Mutations in a minibinder against a sea cucumber SRCR domain-containing protein

A phenylalanine, the first of an adjacent pair in a loop, is the most distinctive residue of this site on the target, the SRCR domain-containing protein of Holothuria leucospilota. Around it lie polar loop residues and strands bearing a tyrosine, a glutamate and an arginine.

Target sequence: MSHVLTLSIISVISVDSGSVIQDVRLVNGTSQSSGRIEVLHKGEWGTVCEDGWNLTDSNVVCRQLGYPTALETYRHAFFGEGSGFIWSNELQCIGNESFLSECKQDESRDPVCNHQQDVGVRCGSKRINVC

Starting binder, a helical design of 69 residues: QPPTTPEERLAALQRELVRQKEGLERQYAMMLEMIARGPSEETAEFYIAVVARNARNYEELIARVRAAQ

Co-folded model of the target and the binder:
Amino acid sequence: MSHVLTLSIISVISVDSGSVIQDVRLVNGTSQSSGRIEVLHKGEWGTVCEDGWNLTDSNVVCRQLGYPTALETYRHAFFGEGSGFIWSNELQCIGNESFLSECKQDESRDPVCNHQQDVGVRCGSKRINVC
Amino acid sequence: QPPTTPEERLAALQRELVRQKEGLERQYAMMLEMIARGPSEETAEFYIAVVARNARNYEELIARVRAAQ
């Protein structure tokens, strides 16, 4: 009971910026381990802009989905154009995060993106071998 | 608003056809760039599988547009 009332919901809500990524999914891939990256924000699914997105961010996506790492990041809507909002804030993932929501965000950038810039990923089931 | 008239459904399919055609053009260009890099067999097979699936989807969409005209 107190945890619901402590919701501190009012306090917690008042400190939340509204920039929280709540969940992630892969759409229109050849398997569950590949596809367009979509993120849940404010209860709505949207896509992610390629501007500022790198393989380290993709690694965190793959890890959050239960895969060890990302094998490749795909630009130019390789897995098709999505719809809805486009997440364009630059993530500054370090690479050891378990959830995309744990990465710092650089909200000072607001590039203009369109769905031809939607990003995708191919996740691996094994670590990439060291050559 | 979902399309409810035959005319609205056709227009929606035509917009989707344009989107898929442009997507295939981008994917083909990306595949040519990947081939130029000398990819592993696994990576090449992945690109080919994605492009092939999307090409089939595009052909099916063409058929649906023609049927709706």

All structures and changes in binding described here were computed, and none was measured. A script chose the mutations, and each mutant was made from, and compared with, the best design so far, called the baseline. The first baseline was the starting binder, which the model could not place reliably on the target.

R26T replaced an arginine in the binder's first helix, with no contacts yet assignable to it. Predicted binding was about the same, and the mutation was not kept. The mutant also lacked a dependable position on the target.

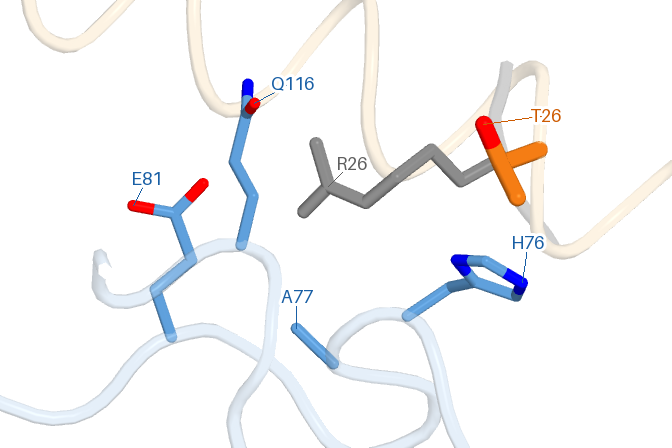
R26T near target His76, Ala77, Glu81 and Gln116, with the old side chain in gray, the new one in orange and target residues in blue. Each close-up shows one of several predicted models, with close polar atoms joined by dashes; some don't hold up in repeat predictions, and the text doesn't count them.

R37Y, V50T and R53K together altered both helices of the still unplaced binder. This mutant was inferior by the score and was dropped. It found no settled pose either, so contacts could not explain the loss or single out a mutation.

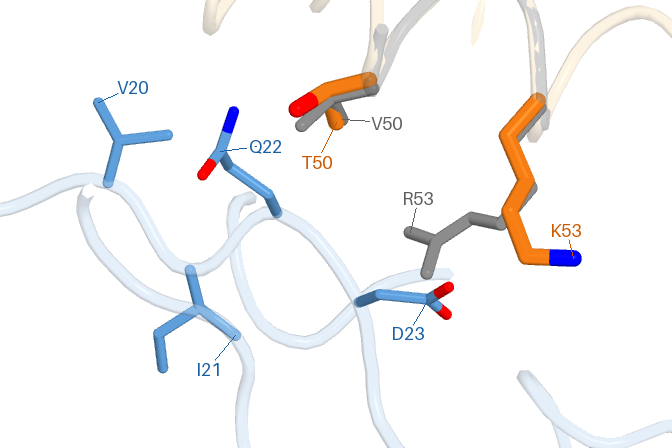
R53K and V50T near target Val20, Ile21, Gln22 and Asp23, with the old binder laid onto the new pose.

R19P exchanged another first-helix arginine with no known partner. The result was a poorer predicted binder, and the starting design stayed. The pose remained uncertain, but proline cannot donate a backbone hydrogen bond and may have disturbed the helix.

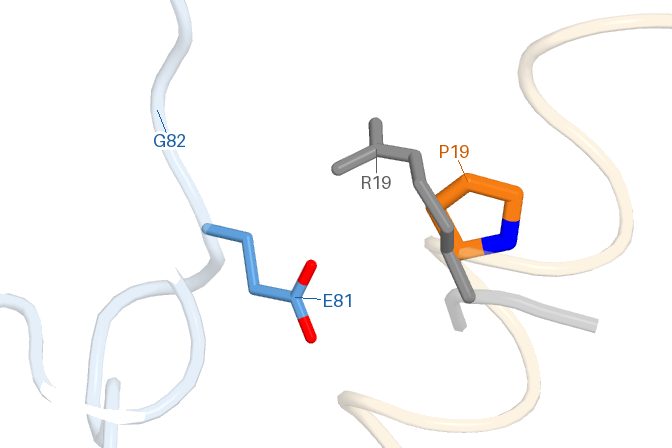
R19P beside target Glu81 and Gly82.

T43R put a long, positive side chain in the second helix, where the threonine had no defined contacts. The mutant was more likely to bind, by the model, and became the baseline. The binder now had a definite pose, in which Arg43 lay against target Glu72 and formed a salt bridge with it. That pairing may have helped settle one orientation.

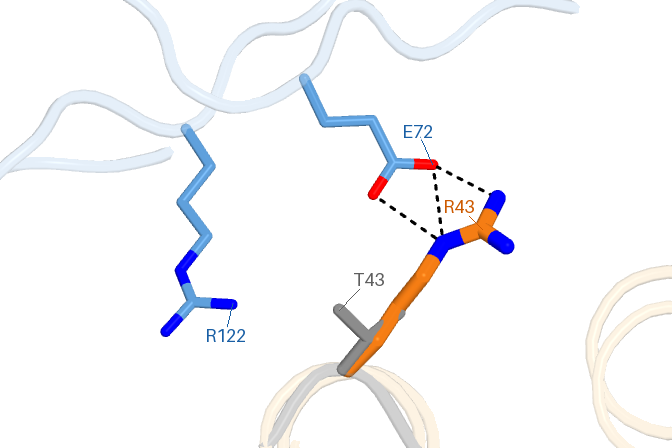
T43R with target Glu72 and Arg122.

E42G, R43P and R53G changed three charged residues of the second helix. Binder Glu42 and Arg43 had formed salt bridges with target Arg122 and Glu72, respectively, while Arg53 had hydrogen-bonded to the target backbone at Asn28 and Gly29. The mutant was predicted to bind far more weakly and was discarded. No reliable pose remained. Lost polar contacts, a helix destabilized by glycine and proline, or both could have been responsible.

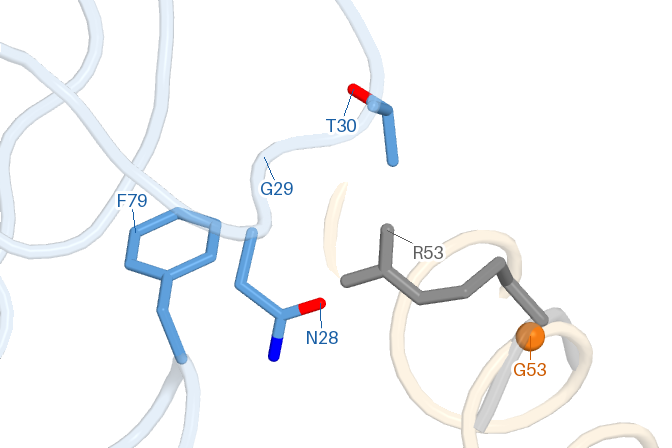
R53G near target Asn28, Gly29, Thr30 and Phe79, with the mutant laid onto the earlier design's pose.

M30H replaced a first-helix methionine that rested against target His76 and Phe78. By the score it was far inferior, so Met30 stayed. The model could no longer place the binder, suggesting that a flexible, nonpolar chain fitted those rings better than a stiffer, more polar histidine.

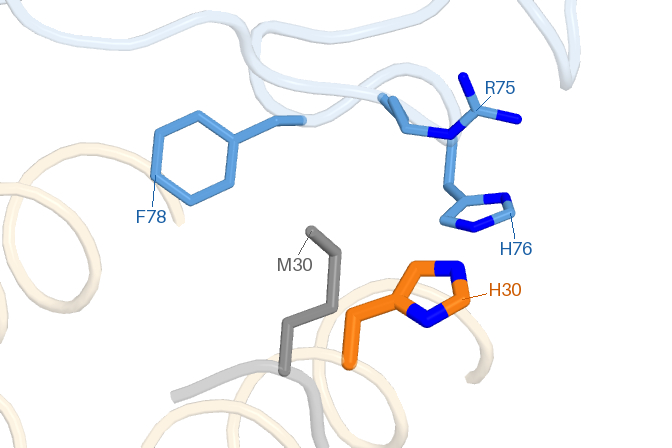
M30H with target Arg75, His76 and Phe78.

R19D reversed the charge of a binder residue that only grazed target Glu81. This made a much poorer predicted binder, which was set aside. Its pose was uncertain, and so faint a contact hardly explained the size of the loss. Aspartate may have repelled Glu81 or, like proline, suited the helix less well than arginine.

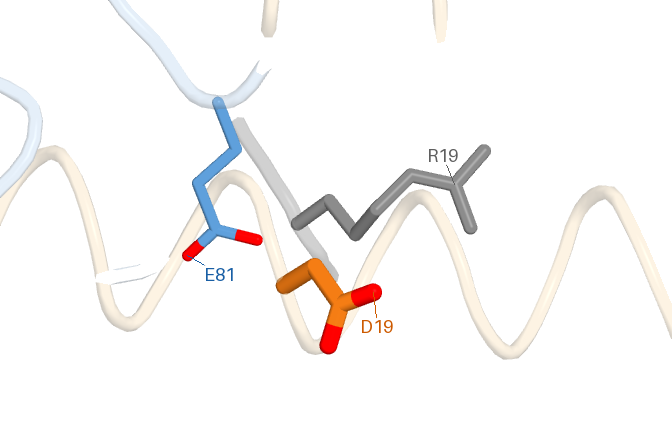
R19D beside target Glu81.

N57Q lengthened a second-helix amide that had made no lasting contact with the target. The mutant was superior by the score and was carried forward. Gln57 hydrogen-bonded to target Asn28, probably because the extra methylene brought its amide within reach.

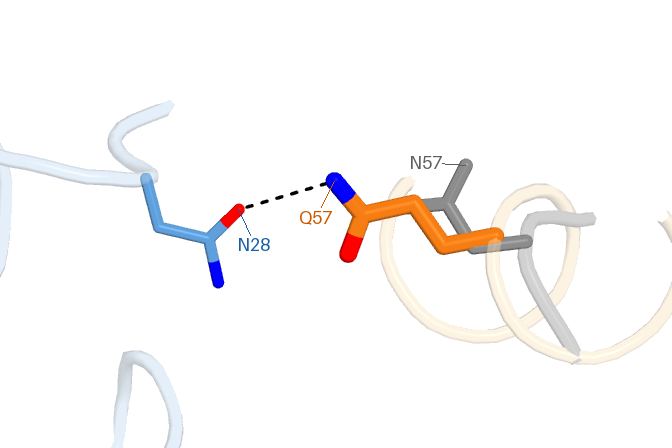
N57Q beside target Asn28.

Q27R changed a first-helix glutamine that lay against target Phe78 and hydrogen-bonded to its backbone. Binding was predicted to be much weaker, and Gln27 was retained. The mutant had no settled pose. Arginine can also donate hydrogen bonds, but its length and charge may not have fitted so close to the loop.

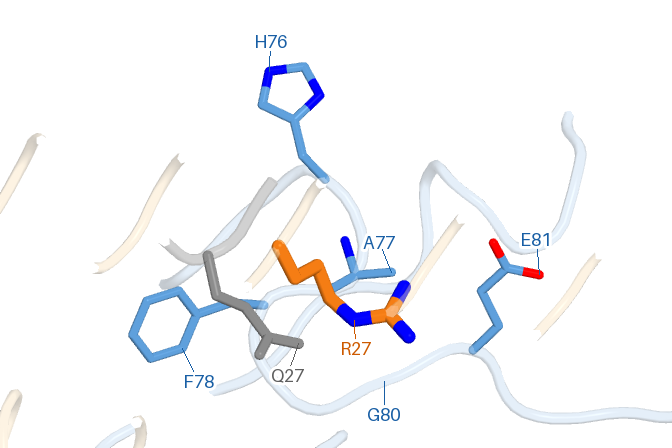
Q27R with target His76, Ala77, Phe78, Gly80 and Glu81.

A29R and R43T replaced a first-helix alanine with no steady target partner and the arginine that paired with target Glu72. The mutant was less likely to bind, by the model, and the baseline stood. Thr43 hydrogen-bonded to target Arg122, binder Arg26 gained contact with target His76, and Arg29 found no regular partner. The contacts did not show which mutation was responsible.

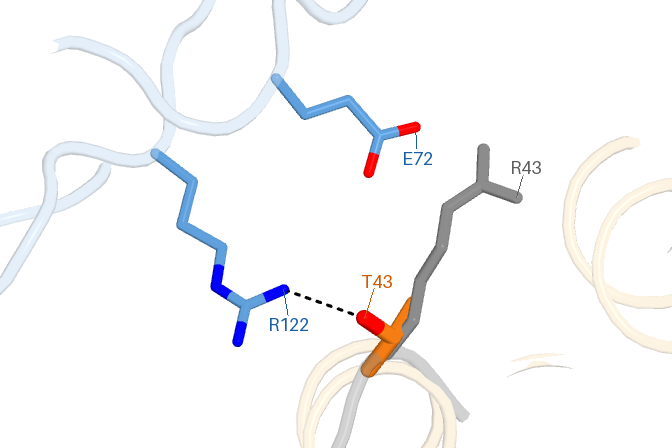
R43T, made alongside A29R, with target Glu72 and Arg122.

V18A and M34L, at first-helix positions without persistent target contacts, were next combined with R43T, again replacing the partner of target Glu72. This mutant was a better predicted binder, and all three mutations entered the baseline. Thr43 again bonded to target Arg122, and Leu34 brushed target Glu72 and Phe78. Binder Val51 came against Phe78, while Arg53 lost its bond to the backbone of target Asn28. The salt bridge at position 43 was evidently dispensable here. Closer packing around Phe78 may have helped, though no one mutation could be credited.

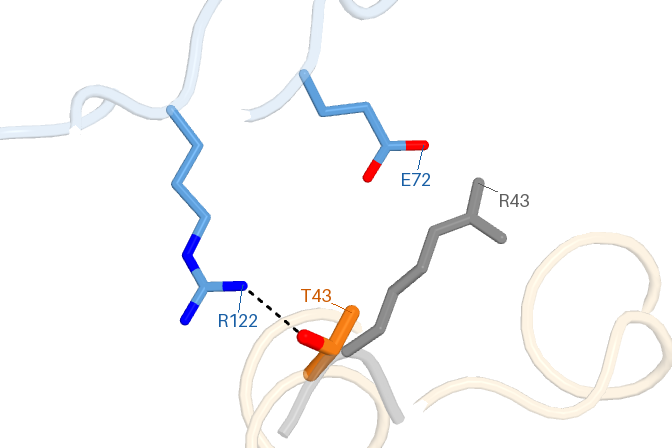
R43T, made alongside V18A and M34L, with target Glu72 and Arg122.

Q27N, F46K and R53Q came together. Binder Gln27 had touched target Phe78 and, in this baseline, bonded to the backbone of Ala77. Binder Phe46 had nestled among target Ser34, Tyr74, Phe79 and Arg122, and Arg53 had lain along target Asn28 and Gly29. The mutant was far less likely to bind, by the model, and was dropped. It had no dependable pose. A lysine in a partly aromatic hollow was a plausible cause, but shortening the other two side chains could also have mattered.

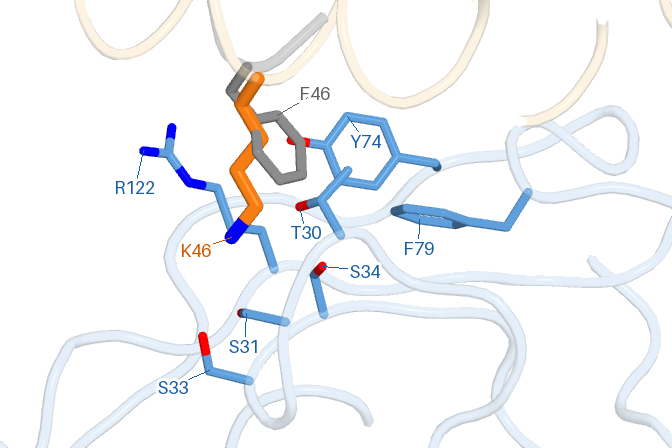
F46K near target Ser34, Tyr74, Phe79 and Arg122, with the mutant laid onto the earlier design's pose.

T43Q and Q57H altered the binder residues that hydrogen-bonded to target Arg122 and Asn28, respectively. The pair proved greatly inferior by the score, and neither was kept. The binder's placement became uncertain. Both new side chains can form hydrogen bonds, so reach and geometry probably mattered at one or both positions.

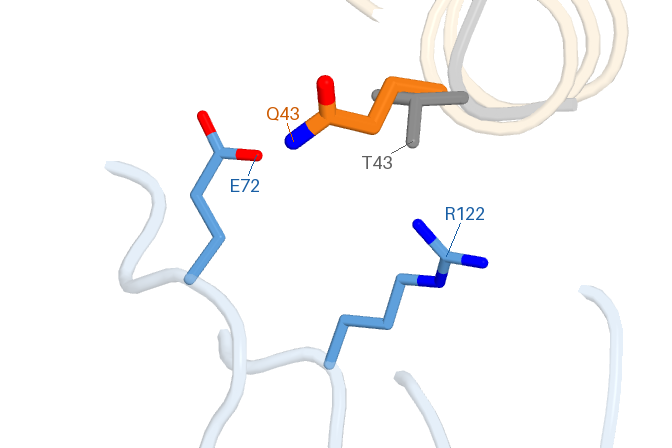
T43Q with target Glu72 and Arg122.

R53Y and Q57F introduced two aromatic rings. Binder Arg53 had contacted target Asn28 and bonded to the Gly29 backbone, and Gln57 had bonded to Asn28. The mutant was predicted to bind much more weakly, leaving the baseline unchanged. No clear pose emerged. This polar target loop may have offered little to bulky rings, and phenylalanine could not replace the glutamine's hydrogen bond.

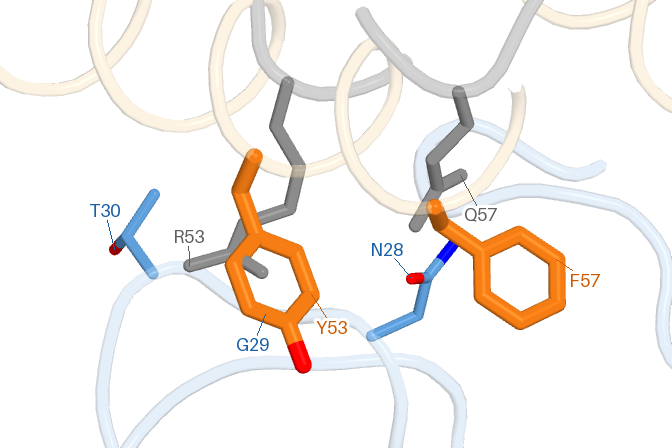
R53Y and Q57F with target Asn28, Gly29 and Thr30.

I48V and R53N shortened a second-helix isoleucine with no steady target contact and the arginine lying along target Asn28 and Gly29. The mutant was predicted to bind more tightly and became the baseline. Asn53 hydrogen-bonded to Asn28, while Val48 made no lasting contact. Binder Leu34 also settled against target Phe78, and Phe46 reached target Thr30. A compact amide may have let the helix sit closer, although the two mutations were not tested separately.

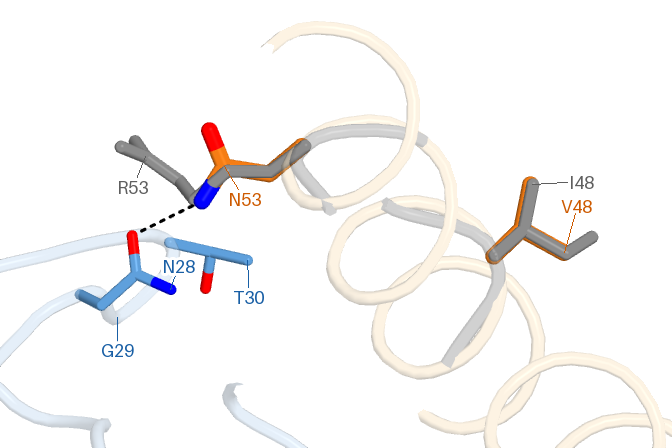
R53N and I48V with target Asn28, Gly29 and Thr30.

R26Q replaced a binder arginine that now formed a salt bridge with target Glu81 and leaned on Gln116. The mutant was about level by the score, so the baseline kept Arg26. Gln26 had no steady partner, while binder Met30 gained contact with target Arg75. Either that contact compensated, or the salt bridge had contributed little.

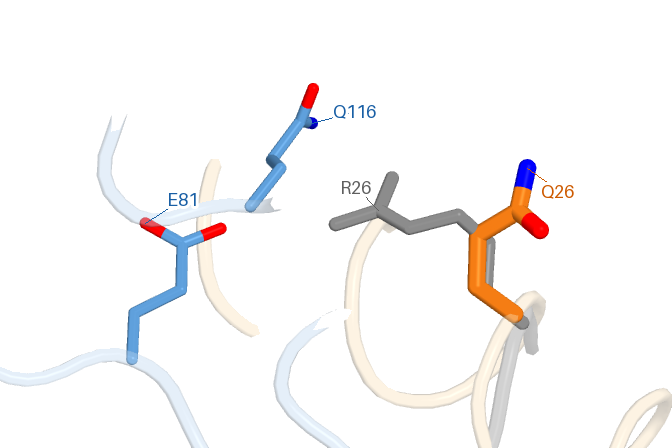
R26Q with target Glu81 and Gln116.

The best design overall carried V18A, M34L, I48V, R53N and N57Q, with position 43 back at its original threonine. It was a far better predicted binder than the start, and its interface was modelled with confidence.

Final sequence: QPPTTPEERLAALQRELARQKEGLERQYAMMLELIARGPSEETAEFYVAVVANNARQYEELIARVRAAQ

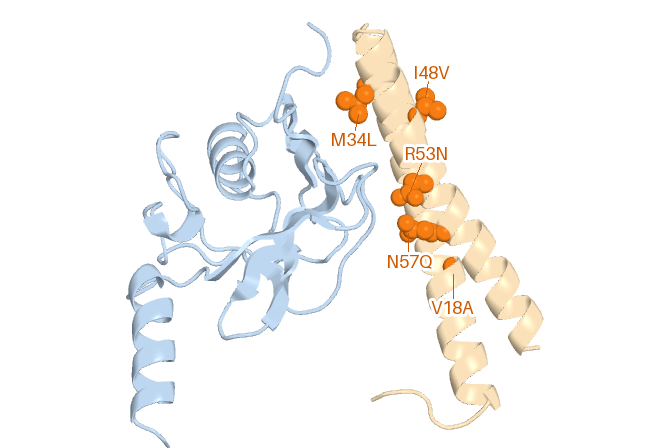
The whole final complex, with the target in pale blue, the binder in pale orange and side chains that differ from the start as orange spheres.

The predictions favored a binder that covered the target's Tyr74, Phe78 and Phe79 with nonpolar and aromatic side chains. Met30 and Leu34 supplied these from the first helix, and Phe46, Tyr47, Val50 and Val51 from the second, though some of these roles rested on modelled contacts alone. Around that core, the model favored amides of suitable length: binder Gln27 and Asn54 for the target backbone at Ala77 and Phe78, and binder Asn53 and Gln57 for target Asn28. Binder Glu42 and Thr43 met target Arg122, and Tyr47 bonded to target Glu72, whereas the salt bridge from binder Arg26 appeared optional.

The predictions disfavored histidine at binder position 30, arginine at 27, and proline or aspartate at 19. With less certainty, because the mutations came in groups, they also argued against lysine at 46, aromatic rings at 53 and 57, and glycine or proline in the second helix.